# A nanobody against a Thermus RelE/ParE toxin

The target, a type II toxin-antitoxin system RelE/ParE family toxin from Thermus: MSSAPSSWTIRRKPSFAKDLKRLAKSLYKSDRQREEFLKVLFSFVEVLERHGPSSPLLDAEVMTGGLAPEGHKLYKFYLRPPHTRGASGQMRVLALVNETDQTVDLLMAYTHADYPKQPHPREIRERIEEGGDR

The starting binder, a 122-residue nanobody: QVQLVESGGGLVQAGGSLRLSCAASGSVTKIREAGWYRQAPGKQRELVAVIDKYGDTNYADSVEGRSTISSDNAKNTVYLQLSSLKPEDTAVYYCNADFRISPGSPSVGDYWGQGTQVTVSS

Predicted structure:
Amino acid sequence: MSSAPSSWTIRRKPSFAKDLKRLAKSLYKSDRQREEFLKVLFSFVEVLERHGPSSPLLDAEVMTGGLAPEGHKLYKFYLRPPHTRGASGQMRVLALVNETDQTVDLLMAYTHADYPKQPHPREIRERIEEGGDR
Amino acid sequence: QVQLVESGGGLVQAGGSLRLSCAASGSVTKIREAGWYRQAPGKQRELVAVIDKYGDTNYADSVEGRSTISSDNAKNTVYLQLSSLKPEDTAVYYCNADFRISPGSPSVGDYWGQGTQVTVSS
């Protein structure tokens, strides 16, 4: 039997939860499509918990550039919300990862309809520094 | 050491065209996401155009229909073609790009150029 599964602790910043609520409302008009969207997000979190942020099941980049605190890495995950086209289908999730502690703090969710490439570094820093998780 | 080098700015008459280039120097491999931004005097920096690793593009409303962003991974270069230029397009144009730092690495560098001046006279 393989070793016990490595488990990652996934935390959500308060503003991340607000991002998901906003995106569900802006991308979809039906409750059914919003449920499909949430299932995509749930599956993403399950992969993070079970396999970690470097899993080949995830489409990710590690951002360099000095925003990540000591001992952390800033990850950008590429997701595609269902039933979307163009900029709305270009969803990104930013997360702060501590590999030593095996934790992932979900910071921001956005699409290119919100930010054509990515949020300003000041906004990302504010999310990193935001207290609490849910 | 990786640097983004912008070129192609200058003075141009209204109605004219320019092609801006942003080339990475140093050991980088692939463009992952890139954008062009501009900042006019007294204004906040604003996005002009973006291209992602899938080749999908987005444009600010102010340049939609008269600009084209593209990338050439073989040259590690991002281009912005601007046409039908207006005096309102006068600004310093900055390139921003995420490059994969080395083959096989998940790491990307988030880099900015120094800016290139575009001045559109009437």

The target's site spans strands, including Asp59 to Met63, Lys76, Tyr78 and Arg92, and loops carrying Thr64, Gln90, His112, Pro116 and Lys117. All structures and binding effects here were computed, not measured. Numbering is sequential along each chain, rather than by an antibody scheme, and mutations always refer to the binder.

## CDR1, CDR2 and the target's strands

Step 1. Engineered into the starting binder, the CDR1 mutation E33D was predicted to tighten binding. The start could not be placed reliably on the target, whereas Asp33 formed salt bridges with target Lys76 and Arg92 and rested against target Tyr78. The shorter acid apparently suited this basic patch, and the variant became the running best.

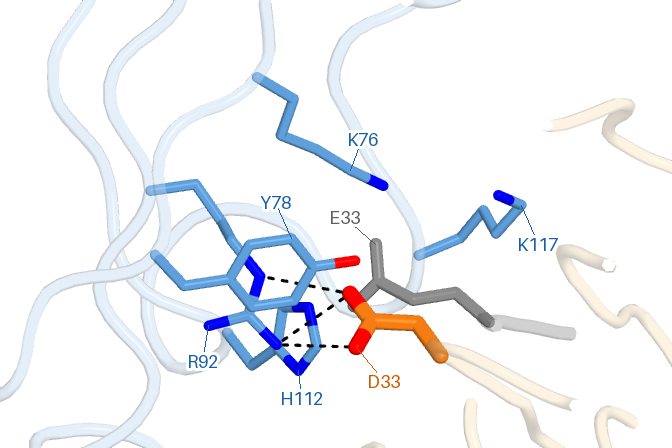
E33D near target Lys76, Tyr78 and Arg92, with the old side chain gray, the new one orange and target residues blue. Here and below, any dashes link polar atoms that lie close in one sampled model; the text follows the consensus of the predictions, so the two can differ.

Step 2. Predicted binding after N58Y in CDR2 and S107E in CDR3 improved. Binder position 58 traded a hydrogen bond to the backbone of target Ala87 for packing on target Pro116, a natural partner for an aromatic ring. Glu107 lay against target Val62 and Thr64, which serine had only grazed. Either could have helped, and both were kept.

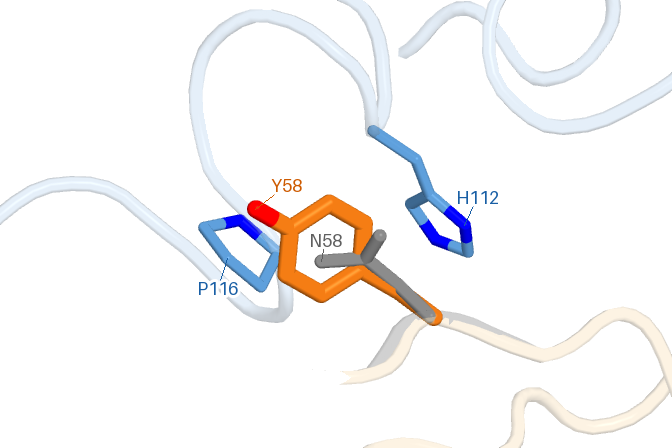
N58Y near target His112 and Pro116, with the old binder laid onto the new pose.

Step 3. Computationally, the binder carrying D56H in CDR2 and E107F in CDR3 bound less well than the running best. His56 still touched target Gln90, and Phe107 added target Lys73 to its neighbors. The contacts did not explain the decline, although two negative charges had gone.

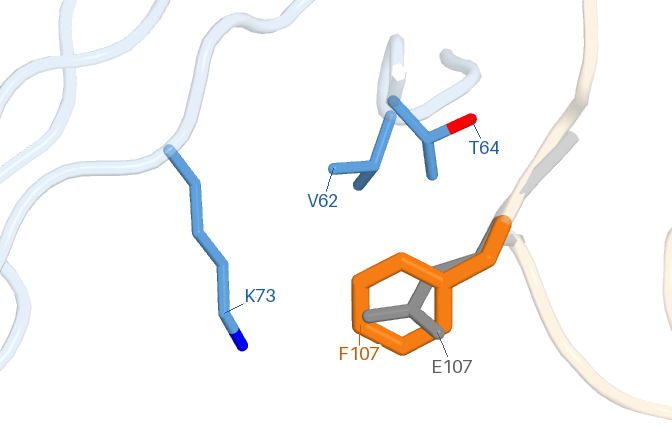
E107F beside target Val62, Thr64 and Lys73.

Step 4. Together, D33E and the CDR2 mutation Y54W were predicted to loosen binding. Glu33 reached target Lys76 and Arg92, but Trp54 lacked the tyrosine's hydrogen bond to target Asp59. Binder Lys53 and Arg100 also lost salt bridges to target Glu61, so the larger side chains may have disturbed their neighbors.

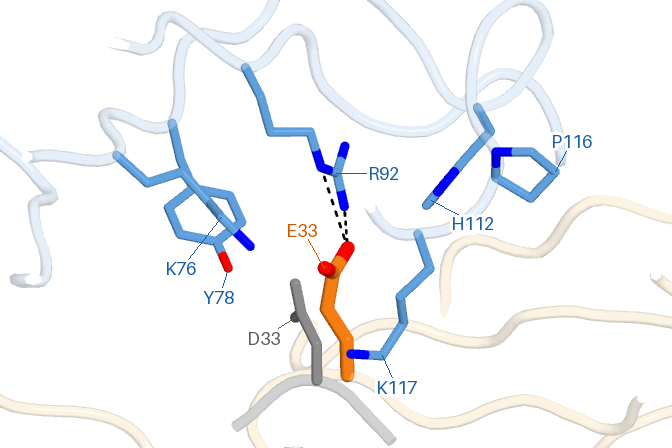
D33E among target Lys76, Tyr78, Arg92 and Lys117.

## Along the target's Asp59 to Thr64 stretch

Step 5. Modelled binding after P106R in CDR3 improved, and the mutation was carried forward. Arg106 preserved the proline's main-chain hydrogen bond with target Val62 and added hydrogen bonds to the backbone of target Ser55 and Leu58. Arginine's long reach and multiple donors probably suited these backbone carbonyls.

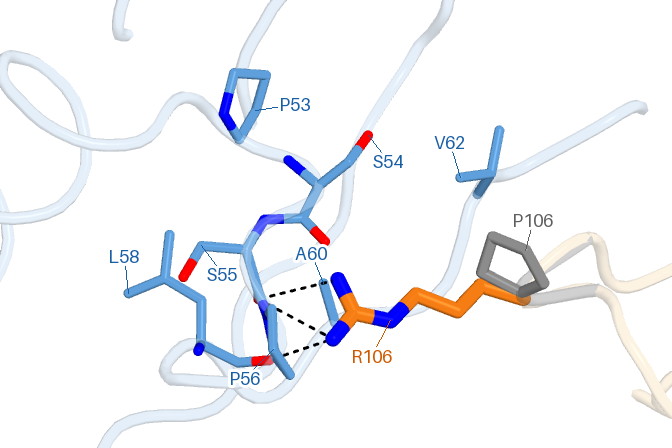
P106R near target Ser55, Leu58 and Val62.

Step 6. Computationally, the binder carrying K53F in CDR2 bound far less well than the running best, with no dependable placement on the target. Lys53 had bridged target Asp59 and Glu61 while leaning on target Tyr78. Phenylalanine offered those acids no countercharge, a likely cause.

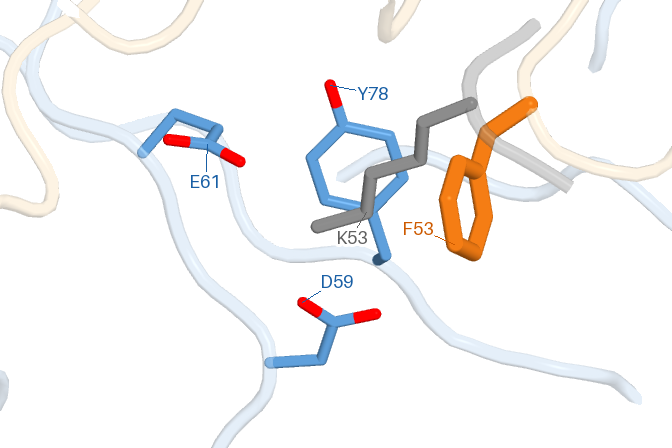
K53F beside target Asp59, Glu61 and Tyr78.

Step 7. Introduced into the running best, R32G in CDR1 and I101L in CDR3 weakened predicted binding. Glycine removed binder Arg32's salt bridge to target Glu61, leaving binder Asp98 close to that like charge. Leu101 merely brushed target Thr64.

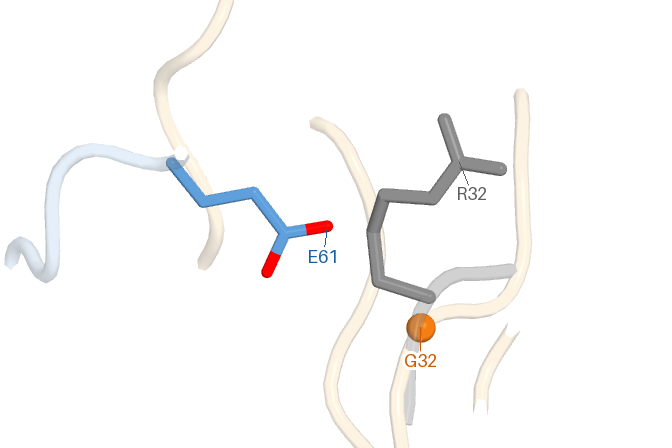
R32G next to target Glu61.

Step 8. Predicted binding after V50I in CDR2, with N96F and R106E in CDR3, fell sharply, and the complex became uncertain. Binder Val50 had packed on target Pro116 and Lys117, and Asn96 had hydrogen-bonded to the same lysine. Glutamate at 106 could not donate arginine's side-chain hydrogen bonds. Crowding or lost polar contacts could have been responsible.

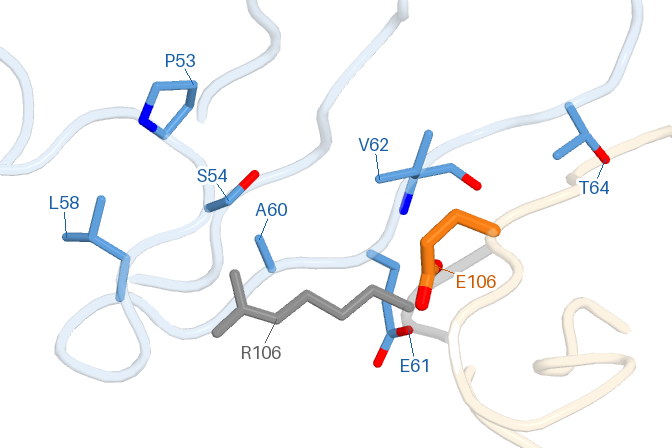
R106E near target Ser54, Leu58 and Val62, with the variant laid onto the earlier design's pose.

Step 9. Computationally, the binder carrying I101L alone bound comparably to the running best and was not kept. Isoleucine had made no lasting contact, and leucine only skimmed target Thr64. This pointed to R32G as the costly mutation in step 7.

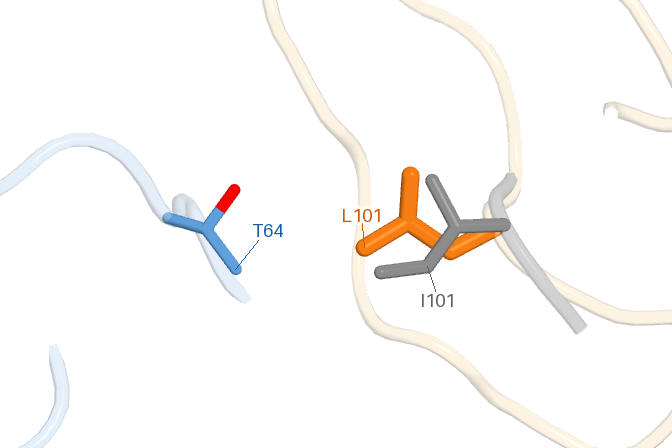
I101L near target Thr64.

## Charges around the binding face

Step 10. Engineered into the running best, the CDR3 mutation D110R was predicted to loosen binding. A salt bridge with target Lys117 gave way to two neighboring positive charges, and binder Asp98 lost its bridge to target Lys76. A new hydrogen bond to target Gln118 apparently could not compensate.

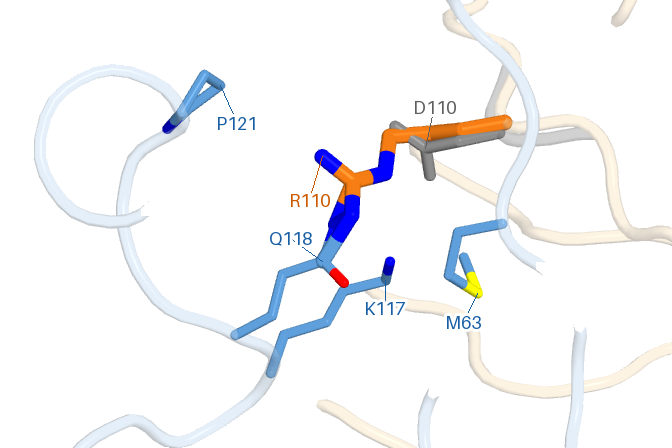
D110R near target Lys117 and Gln118.

Step 11. Expected binding after D56N in CDR2 and D98W in CDR3 was reduced. Binder Asp56 had paired with target Arg80, and Asp98 with target Lys76 and Lys117. Trp98 packed broadly, against target Glu61, Met63, Lys76 and Gln118, but those salt bridges vanished, as did binder Asp110's. Bulk seemed a poor substitute for charge, though neither mutation was tested alone.

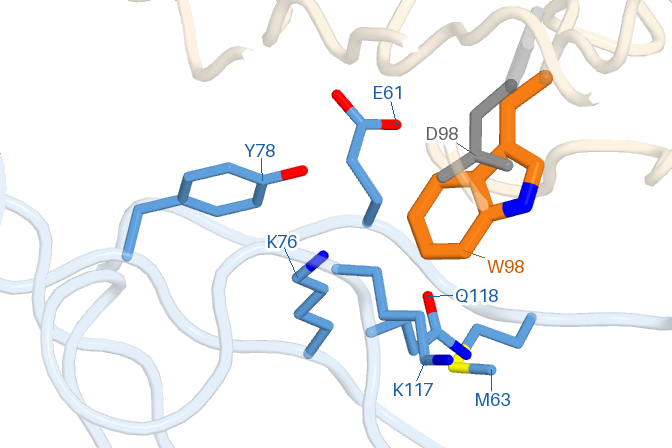
D98W among target Glu61, Met63, Lys76 and Lys117.

Step 12. Computationally, the binder carrying K30D in CDR1 bound about as well as the running best, which stayed in place. Neither side chain engaged the target consistently, probably explaining why a charge reversal mattered so little.

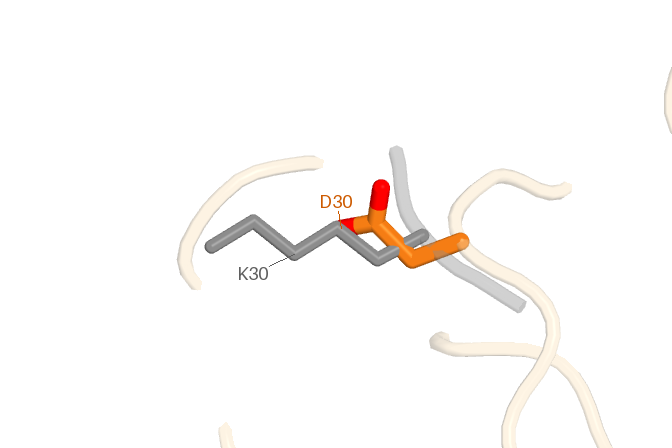
K30D, with no target residue close enough to be drawn.

Step 13. On its own, K53V was predicted to loosen binding greatly. Valine still touched target Tyr78 but lost the bridges to target Asp59 and Glu61, even as binder Arg32 picked up the former. With both large and small hydrophobic replacements faring badly, lysine's charge looked important.

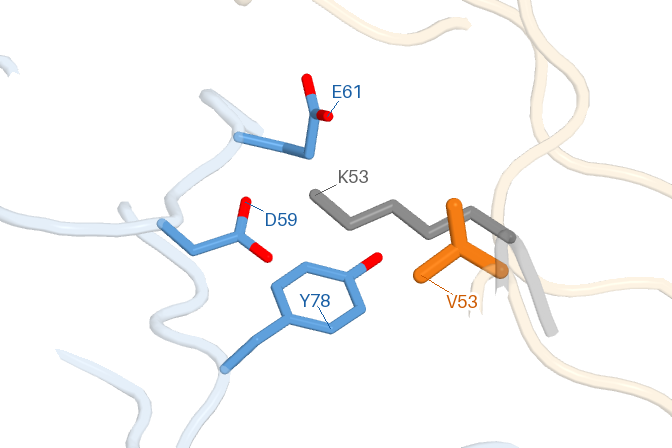
K53V beside target Asp59, Glu61 and Tyr78.

## Across the CDR loops

Step 14. Modelled binding after R32H, D98Q and E107L dropped steeply, leaving no credible complex. The binder gave up the charges that had paired position 32 with target Glu61 and position 98 with target Lys76 and Lys117, and changed the residue lying on target Val62 and Thr64. The individual costs could not be separated.

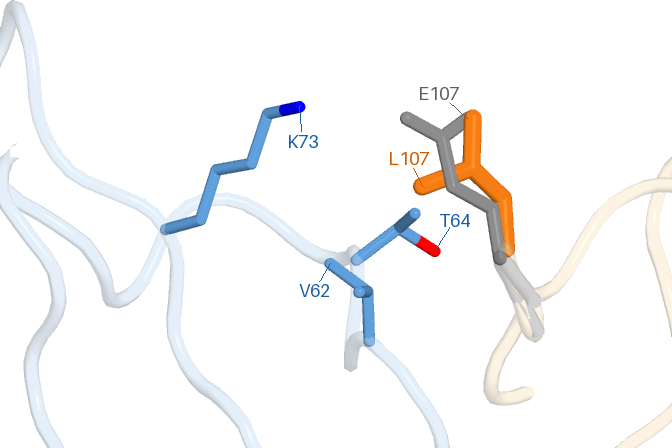
E107L near target Val62, Thr64 and Lys73.

Step 15. Computationally, the binder carrying R32G, D52N and Y54K bound far worse than the running best and could not be positioned with confidence. Besides losing Arg32, it lost the CDR2 charge that had paired Asp52 with target Arg92, and the tyrosine that had bonded to target Asp59. These losses plausibly added up.

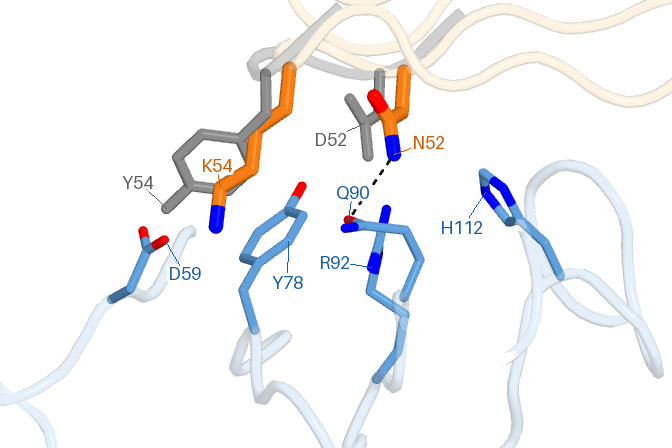
D52N and Y54K near target Asp59, Tyr78 and Arg92.

Step 16. Added to the running best, K30D, Y54F and the CDR3 mutation G109A were predicted to tighten binding, and all were kept. Phe54 gave up the hydrogen bond to target Asp59 and packed on target Tyr78 and Gln90, while binder Asp52 gained a hydrogen bond to target His112. Asp30 stayed out of contact, and Ala109, like glycine, only grazed target Thr64. A better-seated CDR2 was one possible explanation, but Y54F was never isolated.

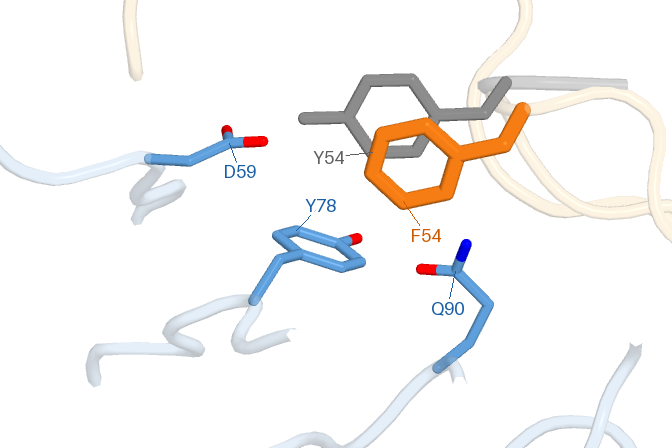
Y54F beside target Asp59, Tyr78 and Gln90.

Step 17. Predicted binding after D30K and I31M in CDR1, with I101L, was greatly reduced. Binder positions 30 and 31 made no persistent contact before or after, and Leu101 again brushed target Thr64. The contacts did not explain so large a drop. Single swaps at 30 and 101 had been neutral earlier, making I31M a suspect, perhaps through loop shape.

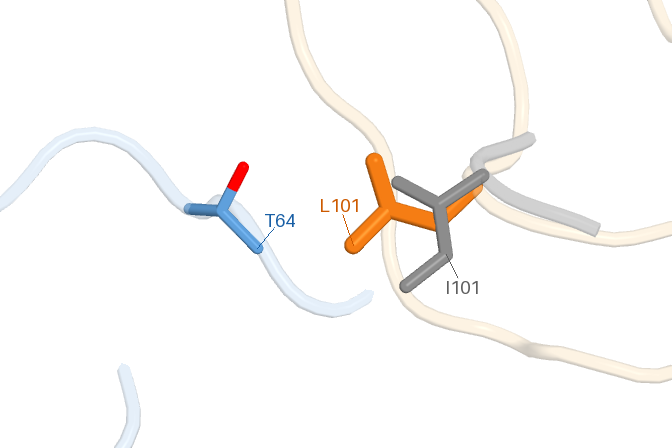
I101L close to target Thr64.

## What the target wants

The overall best came from step 16 and carried K30D, E33D, Y54F, N58Y, P106R, S107E and G109A. Its predicted binding was far better than the start's, with a confidently modelled interface.

Its sequence: QVQLVESGGGLVQAGGSLRLSCAASGSVTDIRDAGWYRQAPGKQRELVAVIDKFGDTYYADSVEGRSTISSDNAKNTVYLQLSSLKPEDTAVYYCNADFRISPGSREVADYWGQGTQVTVSS

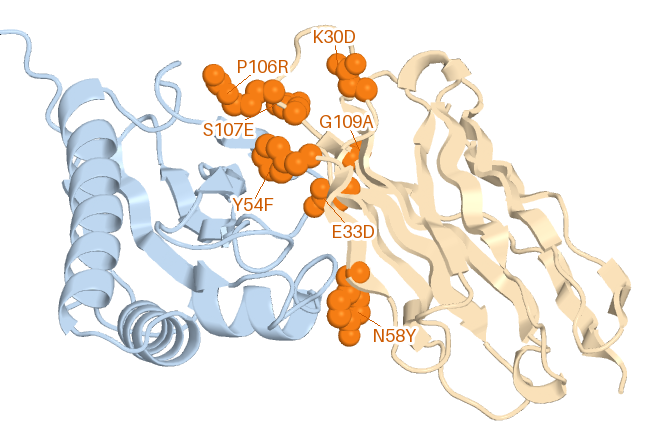
The whole final complex, with the target pale blue, the binder pale orange and side chains that differ from the start as orange spheres.

The predictions favored matched charges. The target's Asp59 and Glu61 called for binder Lys53, with Arg32 also serving Glu61. Its Lys76, Arg92 and Lys117 were best met by binder aspartates at 33, 52 and 98, and aspartate also outperformed arginine at 110.

Around those pairs, the favored binder placed Phe54 on target Tyr78 and Gln90, and Leu47, Val50 and Tyr58 on target Pro116. Binder Arg106 reached the target's backbone, Glu107 covered target Val62 and Thr64, and the binder's main chain at 106 and 108 hydrogen-bonded along that stretch.

The predictions argued against hydrophobic replacements for binder Lys53, removing binder Arg32, placing a positive charge beside target Lys117, and trading salt bridges for bulk. Binder positions 30 and 101 tolerated the single swaps tried, but lack of contact did not guarantee that mutations could be combined safely.